The target's N-terminal methionine sits at one end of the binding site, followed by an exposed strand edge and a hydrophobic patch bordered by glutamates. The target is a putative restriction endonuclease domain-containing protein from Cytophagales, possibly just one domain of it.

Target sequence: MSRLELNFPEANALSDDEFFQFCQENQGLKFEKTNTGKIIVMTPTGGRTGSRNIKIYLQIATWNEQQQYGEMFDSSTGFKLPDGSTLAPDASIVSQARWNDLSDDEQEKFPPLCPEFVVELMSKSDQLGTLQAKMQNWLANGAQLAWLIDPQDEKVYIYRPQQELEVINGFDNSLSGEDVLKGLIFNLKVLR

Starting binder, 64 residues: MSEDDVEPEVRLTSDNVTVTIKKRRRGGRVEIEIVVDFDELDPEQVEFVAKVIEAVVKLFLKRS

Backbone model:
Amino acid sequence: MSRLELNFPEANALSDDEFFQFCQENQGLKFEKTNTGKIIVMTPTGGRTGSRNIKIYLQIATWNEQQQYGEMFDSSTGFKLPDGSTLAPDASIVSQARWNDLSDDEQEKFPPLCPEFVVELMSKSDQLGTLQAKMQNWLANGAQLAWLIDPQDEKVYIYRPQQELEVINGFDNSLSGEDVLKGLIFNLKVLR
Amino acid sequence: MSEDDVEPEVRLTSDNVTVTIKKRRRGGRVEIEIVVDFDELDPEQVEFVAKVIEAVVKLFLKRS
Repeated sequence: MSRLELNFPEANALSDDEFFQFCQENQGLKFEKTNTGKIIVMTPTGGRTGSRNIKIYLQIATWNEQQQYGEMFDSSTGFKLPDGSTLAPDASIVSQARWNDLSDDEQEKFPPLCPEFVVELMSKSDQLGTLQAKMQNWLANGAQLAWLIDPQDEKVYIYRPQQELEVINGFDNSLSGEDVLKGLIFNLKVLR
Repeated sequence: MSEDDVEPEVRLTSDNVTVTIKKRRRGGRVEIEIVVDFDELDPEQVEFVAKVIEAVVKLFLKRS
């Protein structure tokens, strides 16, 4: 098992500030919070996933540096979403204007917004159904483009608002940032 | 303090483990009861559960 549900009774529910502090005091663990207030506790990322994450960051960050699109975030960043949940994608980006509209305090804690673009990278311990549900949560909360990348099966599931799921088979393909991250072309071969 | 001094329990759950953590006040003392109900856990799972228990216990000690 790589995750536990942590349930506080309503009388003992953590405020947003208490939840943030709880996460800060327990950095050896990864936390998310559902829209019903359940806390999901997960083990840290394994080495292979960590290596693949860096390869994802390199390509998107290089594009972002050239385009000056906004702020990019790694897997350690949770976002306080409109539905009340706090979720942490493996990679994300927020336009500079939206990031700059946040207060300093909001930027230092869980930013209270949904990134327009997120990536979720499957590890061997992940279940596809769980991550597919998470991708739907990203879309429902405002994401405009989201990639679920499965290196083991060499598949990418592309999520777009109000569109049918697209599946890319094989990592000889590239992914496009489309109109959301104009000009981004992501090479999948490096995730092998 | 009365029997109502037993604060609501916190639960940790997965398919093969349930942990119940209760905080009880008796006068000027605080008691923490931890009950772990599990099927077989490998050493890595034991370490993970222990870390989560630690996180909750620390929170209980701070929220006096």

All structures and outcomes here come from computation, not experiment. The binder pairs its first strand with the target's strand edge and lays a helix across the patch. Each mutant is built from and compared with the parent, the best design so far. Substituted residues are always the binder's.

## Mutant 1

Arg11 to Met, Leu12 to Phe and Phe48 to Tyr are expected to weaken binding greatly. Binder Phe48 nestles among target Met1 through Leu4, Leu29 and Val41 through Thr43. Tyrosine adds hydrogen bonds to the backbone of target Val41 and Met42 but leaves Met1 through Arg3. Phe12 reaches target Leu4, and Met11 keeps its backbone bond to target Asn7. Binder Thr13 loses its pairing with target Glu5, suggesting that added bulk disturbs the strand.

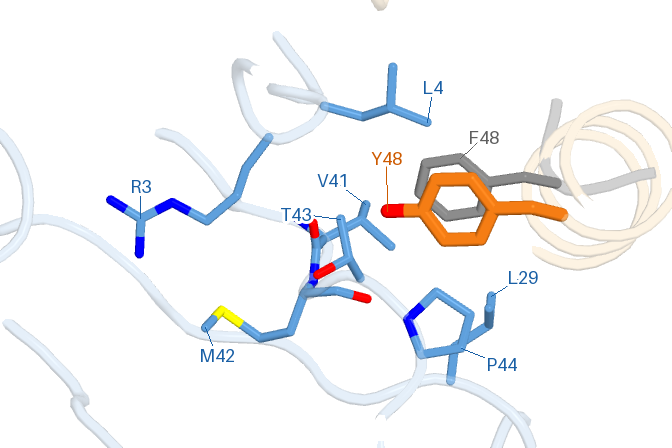
Phe48 to Tyr among target Leu4, Leu29 and Val41 through Pro44, with the old side chain gray, the new one orange and target residues blue. In every panel, a dashed line is a polar contact in that particular model; only those that persist from model to model count as bonds in the text.

## Mutant 2

The mutant with Pro8 to Gln and Val52 to Thr outperforms the parent in predicted binding. Threonine, similar in shape to valine, keeps the helix's contacts with target Leu4 and Val41. Gln8 gives up proline's packing on target Pro9 and only grazes target Asn12, but binder Glu9 gains a backbone hydrogen bond to that asparagine. Removing proline may let the strand settle, though neither substitution is tested alone. This mutant becomes the parent.

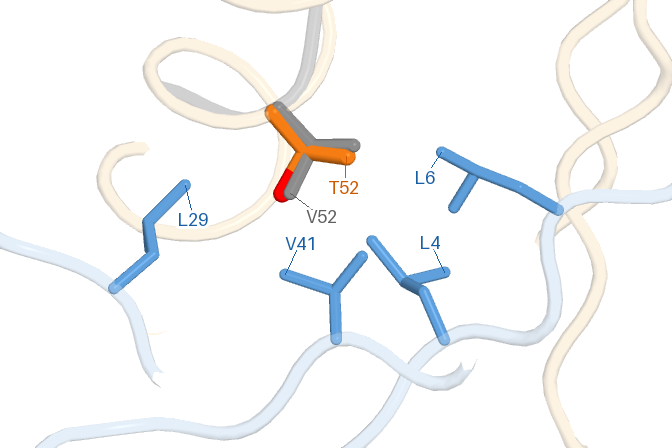
Val52 to Thr beside target Leu4, Leu6, Leu29 and Val41.

## Mutant 3

For Arg11 to Ser, Thr52 to Trp and Val56 to Phe, the computed result is a large loss of binding. Trp52 trades target Leu4 for Leu6, and Phe56 presses on target Leu6, Phe22 and Phe31, where valine made little contact. Ser11 stays paired, but binder Glu9 and Thr13 lose their backbone bonds. The rings probably overfill the space beneath the helix.

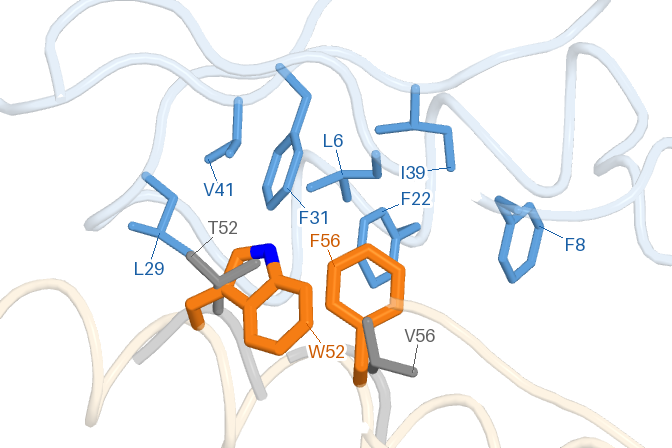
Thr52 to Trp and Val56 to Phe near target Leu6, Phe22, Phe31 and Val41.

## Mutant 4

After Leu12 to Phe and Leu59 to Lys, predicted affinity is much lower. Phe12 again adds target Leu4 to its contact with Leu6. Binder Leu59 rests on target Phe8, Leu14 and Phe22, whereas lysine loses Phe8 and brings a charge to a greasy surface, which is likely costly. Binder Glu9 and Arg63 also lose hydrogen bonds to target Asn12.

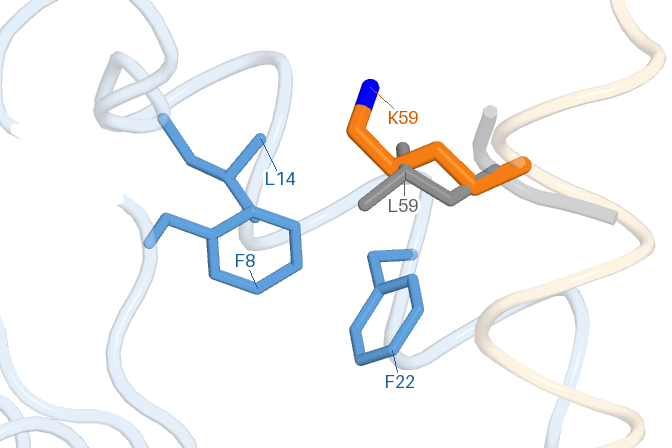
Leu59 to Lys beside target Phe8, Leu14 and Phe22.

## Mutant 5

The sequence containing Gln8 to Pro, Leu12 to Glu and Lys58 to Ser is modelled to bind far more loosely. No reliable pose emerges, so the explanation rests on the parent's contacts. Glutamate replaces a leucine lying against target Leu6, and serine is probably too short for lysine's hydrogen bonds to target Glu25 and Asn26.

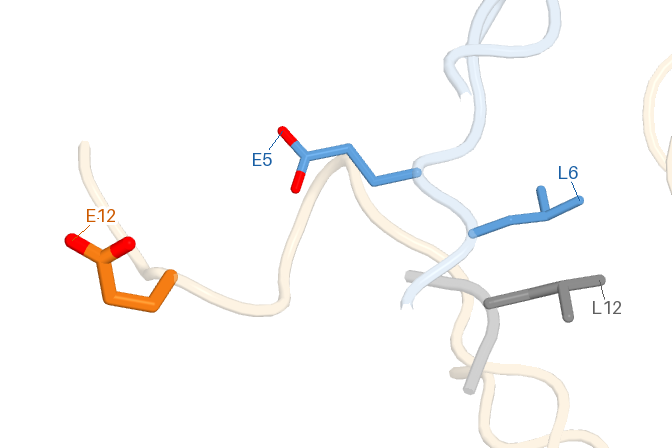
Leu12 to Glu, overlaid on the parent's pose, near target Glu5 and Leu6.

## Mutant 6

The mutant with Val10 to Ile, Val56 to Tyr and Arg63 to Met is dropped, as its predicted binding is far worse. Tyr56 reaches target Leu6, Phe8, Phe22 and Val41, while Ile10 loses target Asn7. Met63 touches target Asn12 but cannot reproduce arginine's salt bridge to target Glu18 or its hydrogen bonds to the backbone of Asn12 and Ala13. The extra packing apparently fails to offset these losses.

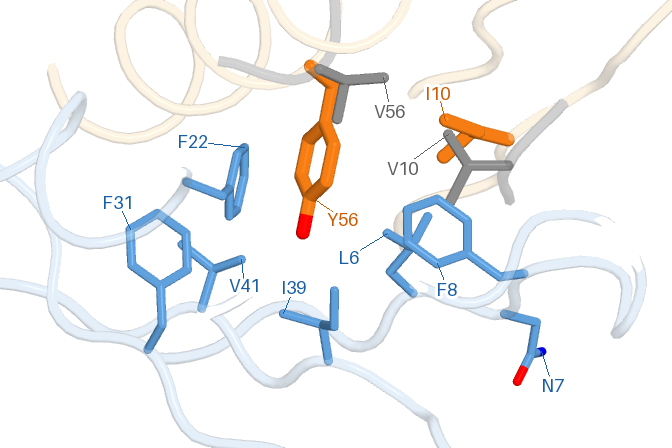
Val10 to Ile and Val56 to Tyr near target Leu6, Asn7, Phe8 and Phe22.

## Mutant 7

Leu12 to Trp and Val17 to Met are expected to weaken binding. Trp12 spans target Leu4 and Leu6, and Met17, on the second strand, packs against target Met1, which valine only brushed. However, binder Thr13 comes unpaired from target Glu5, so the large ring may be displacing the strand.

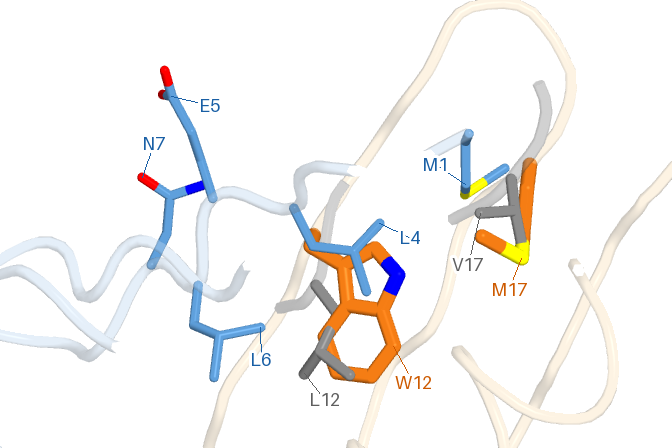
Leu12 to Trp and Val17 to Met alongside target Met1, Leu4 and Leu6.

## Mutant 8

With Arg11 to Asn, Leu41 to Ile and Lys62 to Arg, the binder underperforms the parent in predicted binding. Asn11 keeps the backbone bond to target Asn7, Arg62 keeps the salt bridge to target Glu25, and loop residue 41 loses only a marginal contact with target Met1. The contacts do not explain the decline.

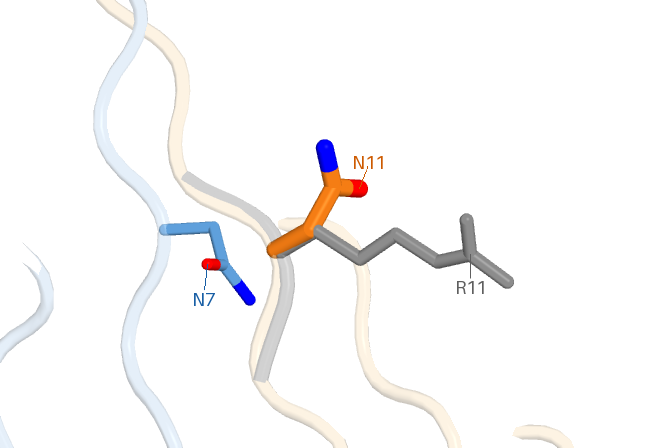
Arg11 to Asn beside target Asn7.

## Mutant 9

For Glu9 to Ser and Arg11 to Lys, computed binding is about level with the parent, which is retained. Ser9 stops packing on target Pro9, but the hydrogen bonds to target Asn12 and Asn7 persist. Both use the binder's backbone, which may explain the tolerance.

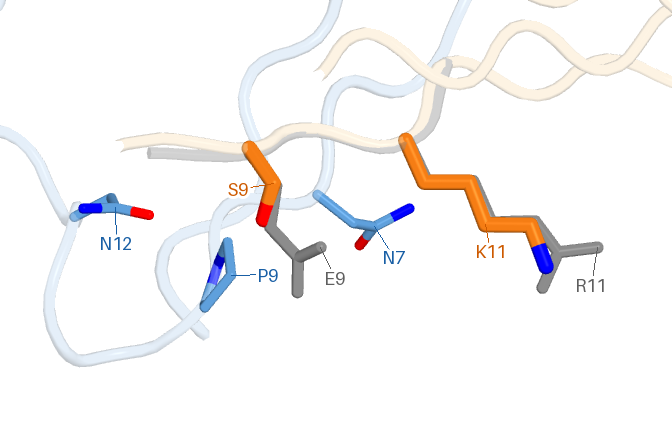
Glu9 to Ser and Arg11 to Lys near target Asn7, Pro9 and Asn12.

## Mutant 10

Following Glu7 to Asp, Leu12 to Gln and Thr52 to Tyr, predicted affinity falls sharply. The complex cannot be modelled with confidence. Plausible causes are a polar group facing target Leu6 and a ring where threonine fitted against target Leu4 and Val41.

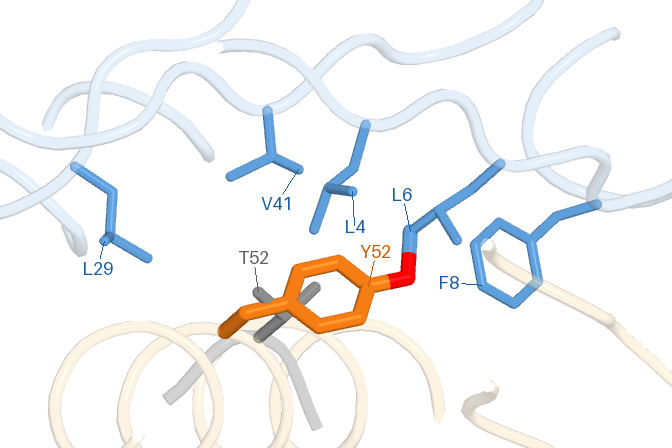
Thr52 to Tyr near target Leu4, Leu6, Leu29 and Val41.

## Mutant 11

The sequence containing Gln45 to Phe, Thr52 to Tyr and Lys62 to Tyr is predicted to bind much more loosely. Again there is no dependable pose. Phe45 replaces a residue touching target Met1, and Tyr62 removes the charge that pairs with target Glu25. Tyr52, shared with mutant 10, is a suspect but is never isolated.

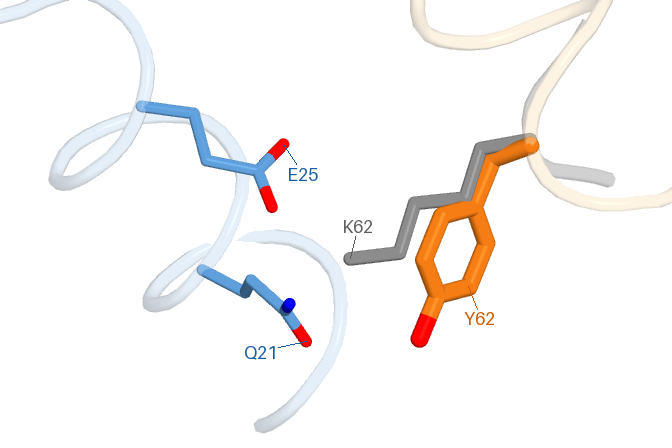
Lys62 to Tyr, overlaid on the parent's pose, near target Gln21 and Glu25.

## Mutant 12

The mutant with Glu9 to Leu and Lys51 to His shows no real gain or loss in computed binding, so the parent stays. Leu9 preserves the contacts with target Pro9 and Asn12, and His51 lies against target Leu29 as lysine did. Neither original charge appears essential.

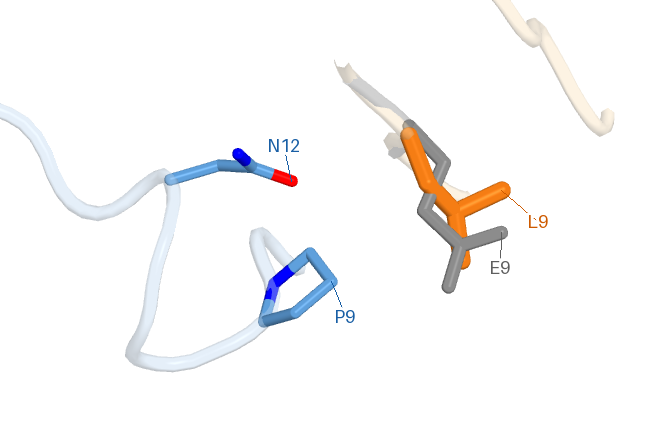
Glu9 to Leu beside target Pro9 and Asn12.

## Mutant 13

Glu9 to Lys, Leu12 to Ile and Gln45 to Glu are expected to strengthen binding. Lys9 keeps glutamate's contacts. Ile12, whose branched side chain suits a strand, adds target Leu4 to Leu6 while binder Thr13 stays paired. Glu45 still packs on target Met1 and now hydrogen bonds to its backbone. Binder Val17 also meets that methionine, although Thr52 loses target Val41. The credit cannot be divided, and all three substitutions pass into the new parent.

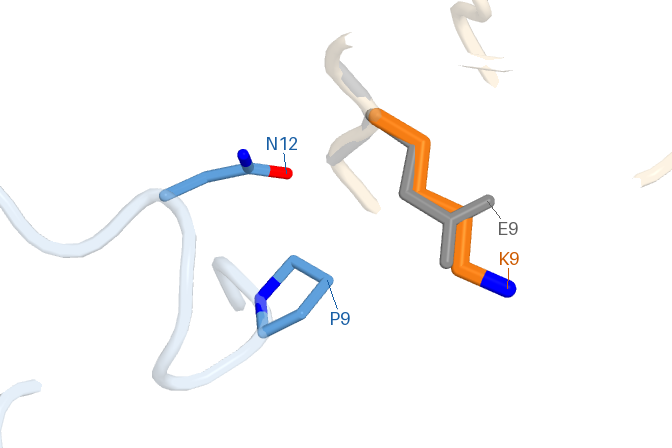
Glu9 to Lys beside target Pro9 and Asn12.

## Mutant 14

The mutant with Glu7 to Gln and Leu41 to Tyr falls far short of the parent in predicted binding. Gln7 keeps the backbone hydrogen bond to target Asn12, and Tyr41 loses only leucine's faint contact with target Met1. So little changes that the contacts leave the loss unexplained.

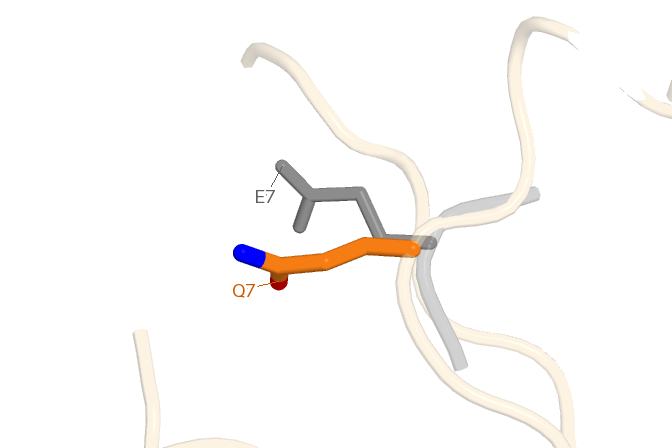
Glu7 to Gln, with no target residue close enough to draw.

## Mutant 15

For Glu7 to Ile and Arg11 to Lys, the modelled result is rough parity in binding, and the parent stands. Both residues keep their backbone bonds, to target Asn12 and Asn7 respectively. Binder Arg63 loses its hydrogen bond to target Ala13 at no evident cost.

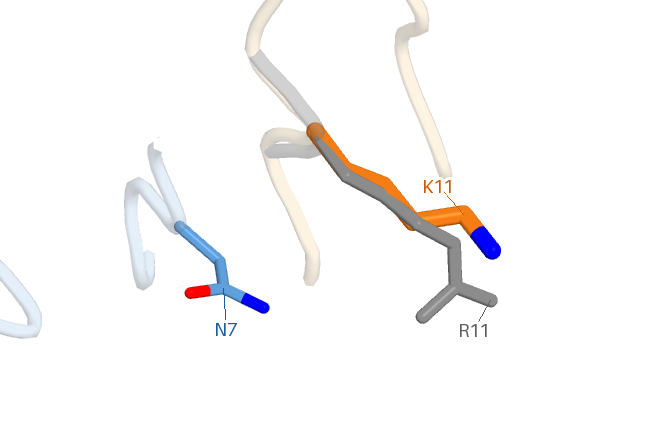
Arg11 to Lys beside target Asn7.

## Mutant 16

After Glu7 to Ile and Glu33 to Leu, predicted affinity is lower. Ile7 still bonds to target Asn12, and position 33, on the third strand, has no lasting target contact either way. Binder Gln8, Val10 and Ser14 each lose some packing. Since mutant 15 tolerates Ile7, an indirect effect of Leu33 is plausible.

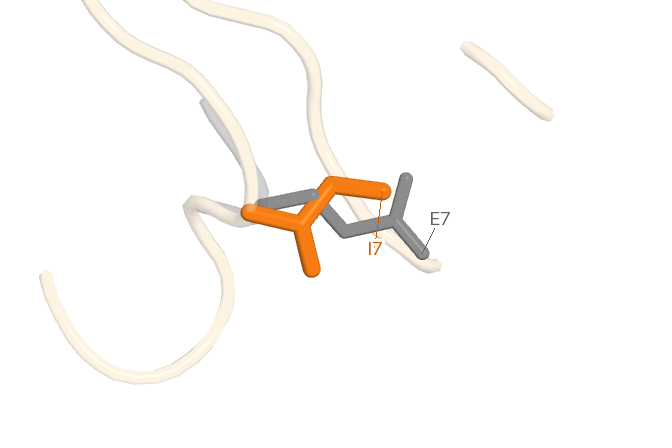
Glu7 to Ile, with no target residue near enough to show.

## Mutant 17

The sequence containing Glu45 to Tyr and Arg63 to Leu is computed to bind more loosely. Tyr45 moves from target Met1 to Ser2, and binder Ser14, Val17 and Phe48 also lose the methionine. Leu63 gives up arginine's bonds to target Asn12, Ala13 and Glu18. Both ends of the helix thus lose polar anchors, which probably accounts for the decline.

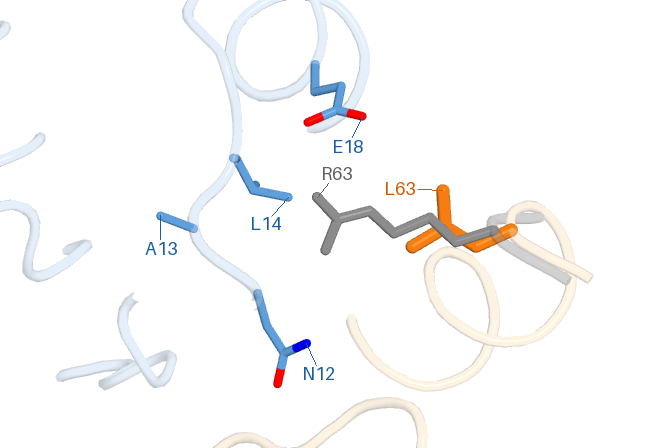
Arg63 to Leu near target Asn12, Ala13, Leu14 and Glu18.

## Final design

The best design is mutant 13, which carries Pro8 to Gln, Glu9 to Lys, Leu12 to Ile, Gln45 to Glu and Val52 to Thr. It is predicted to bind better than the starting binder, with a confidently modelled interface.

Final sequence: MSEDDVEQKVRITSDNVTVTIKKRRRGGRVEIEIVVDFDELDPEEVEFVAKTIEAVVKLFLKRS

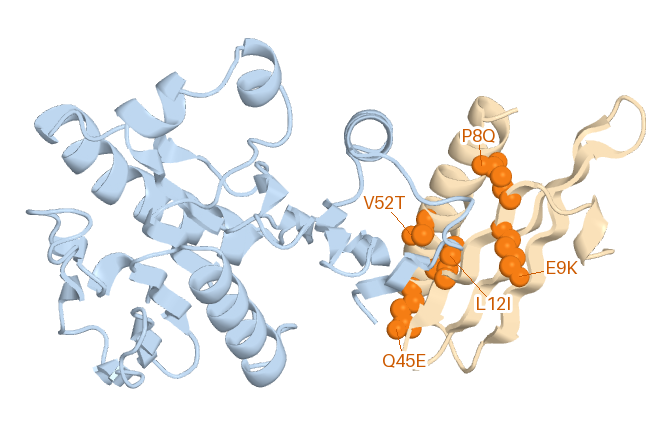
The final complex, with the target pale blue, the binder pale orange and side chains that differ from the start as orange spheres.

Because substitutions are tested in groups, these preferences are inferences. On the binder's first strand, the predictions favor intact backbone pairing of positions 11 and 13 with target Asn7 and Glu5. Position 12 does best with a medium aliphatic side chain against target Leu4 and Leu6, and every mutant with an aromatic or polar residue there fares worse. Position 9 accepts varied side chains, and position 11 accepts arginine or lysine.

On the helix, the predictions favor Phe48 and Leu59 on the hydrophobic patch, small side chains at 52 and 56, and Glu45 at target Met1. Long basic residues at 58, 62 and 63 suit the edge formed by target Glu18, Glu25 and Asn26. The predictions disfavor rings at 52 or 56, a charge at 59, removing Arg63, and extra packing that costs strand pairing.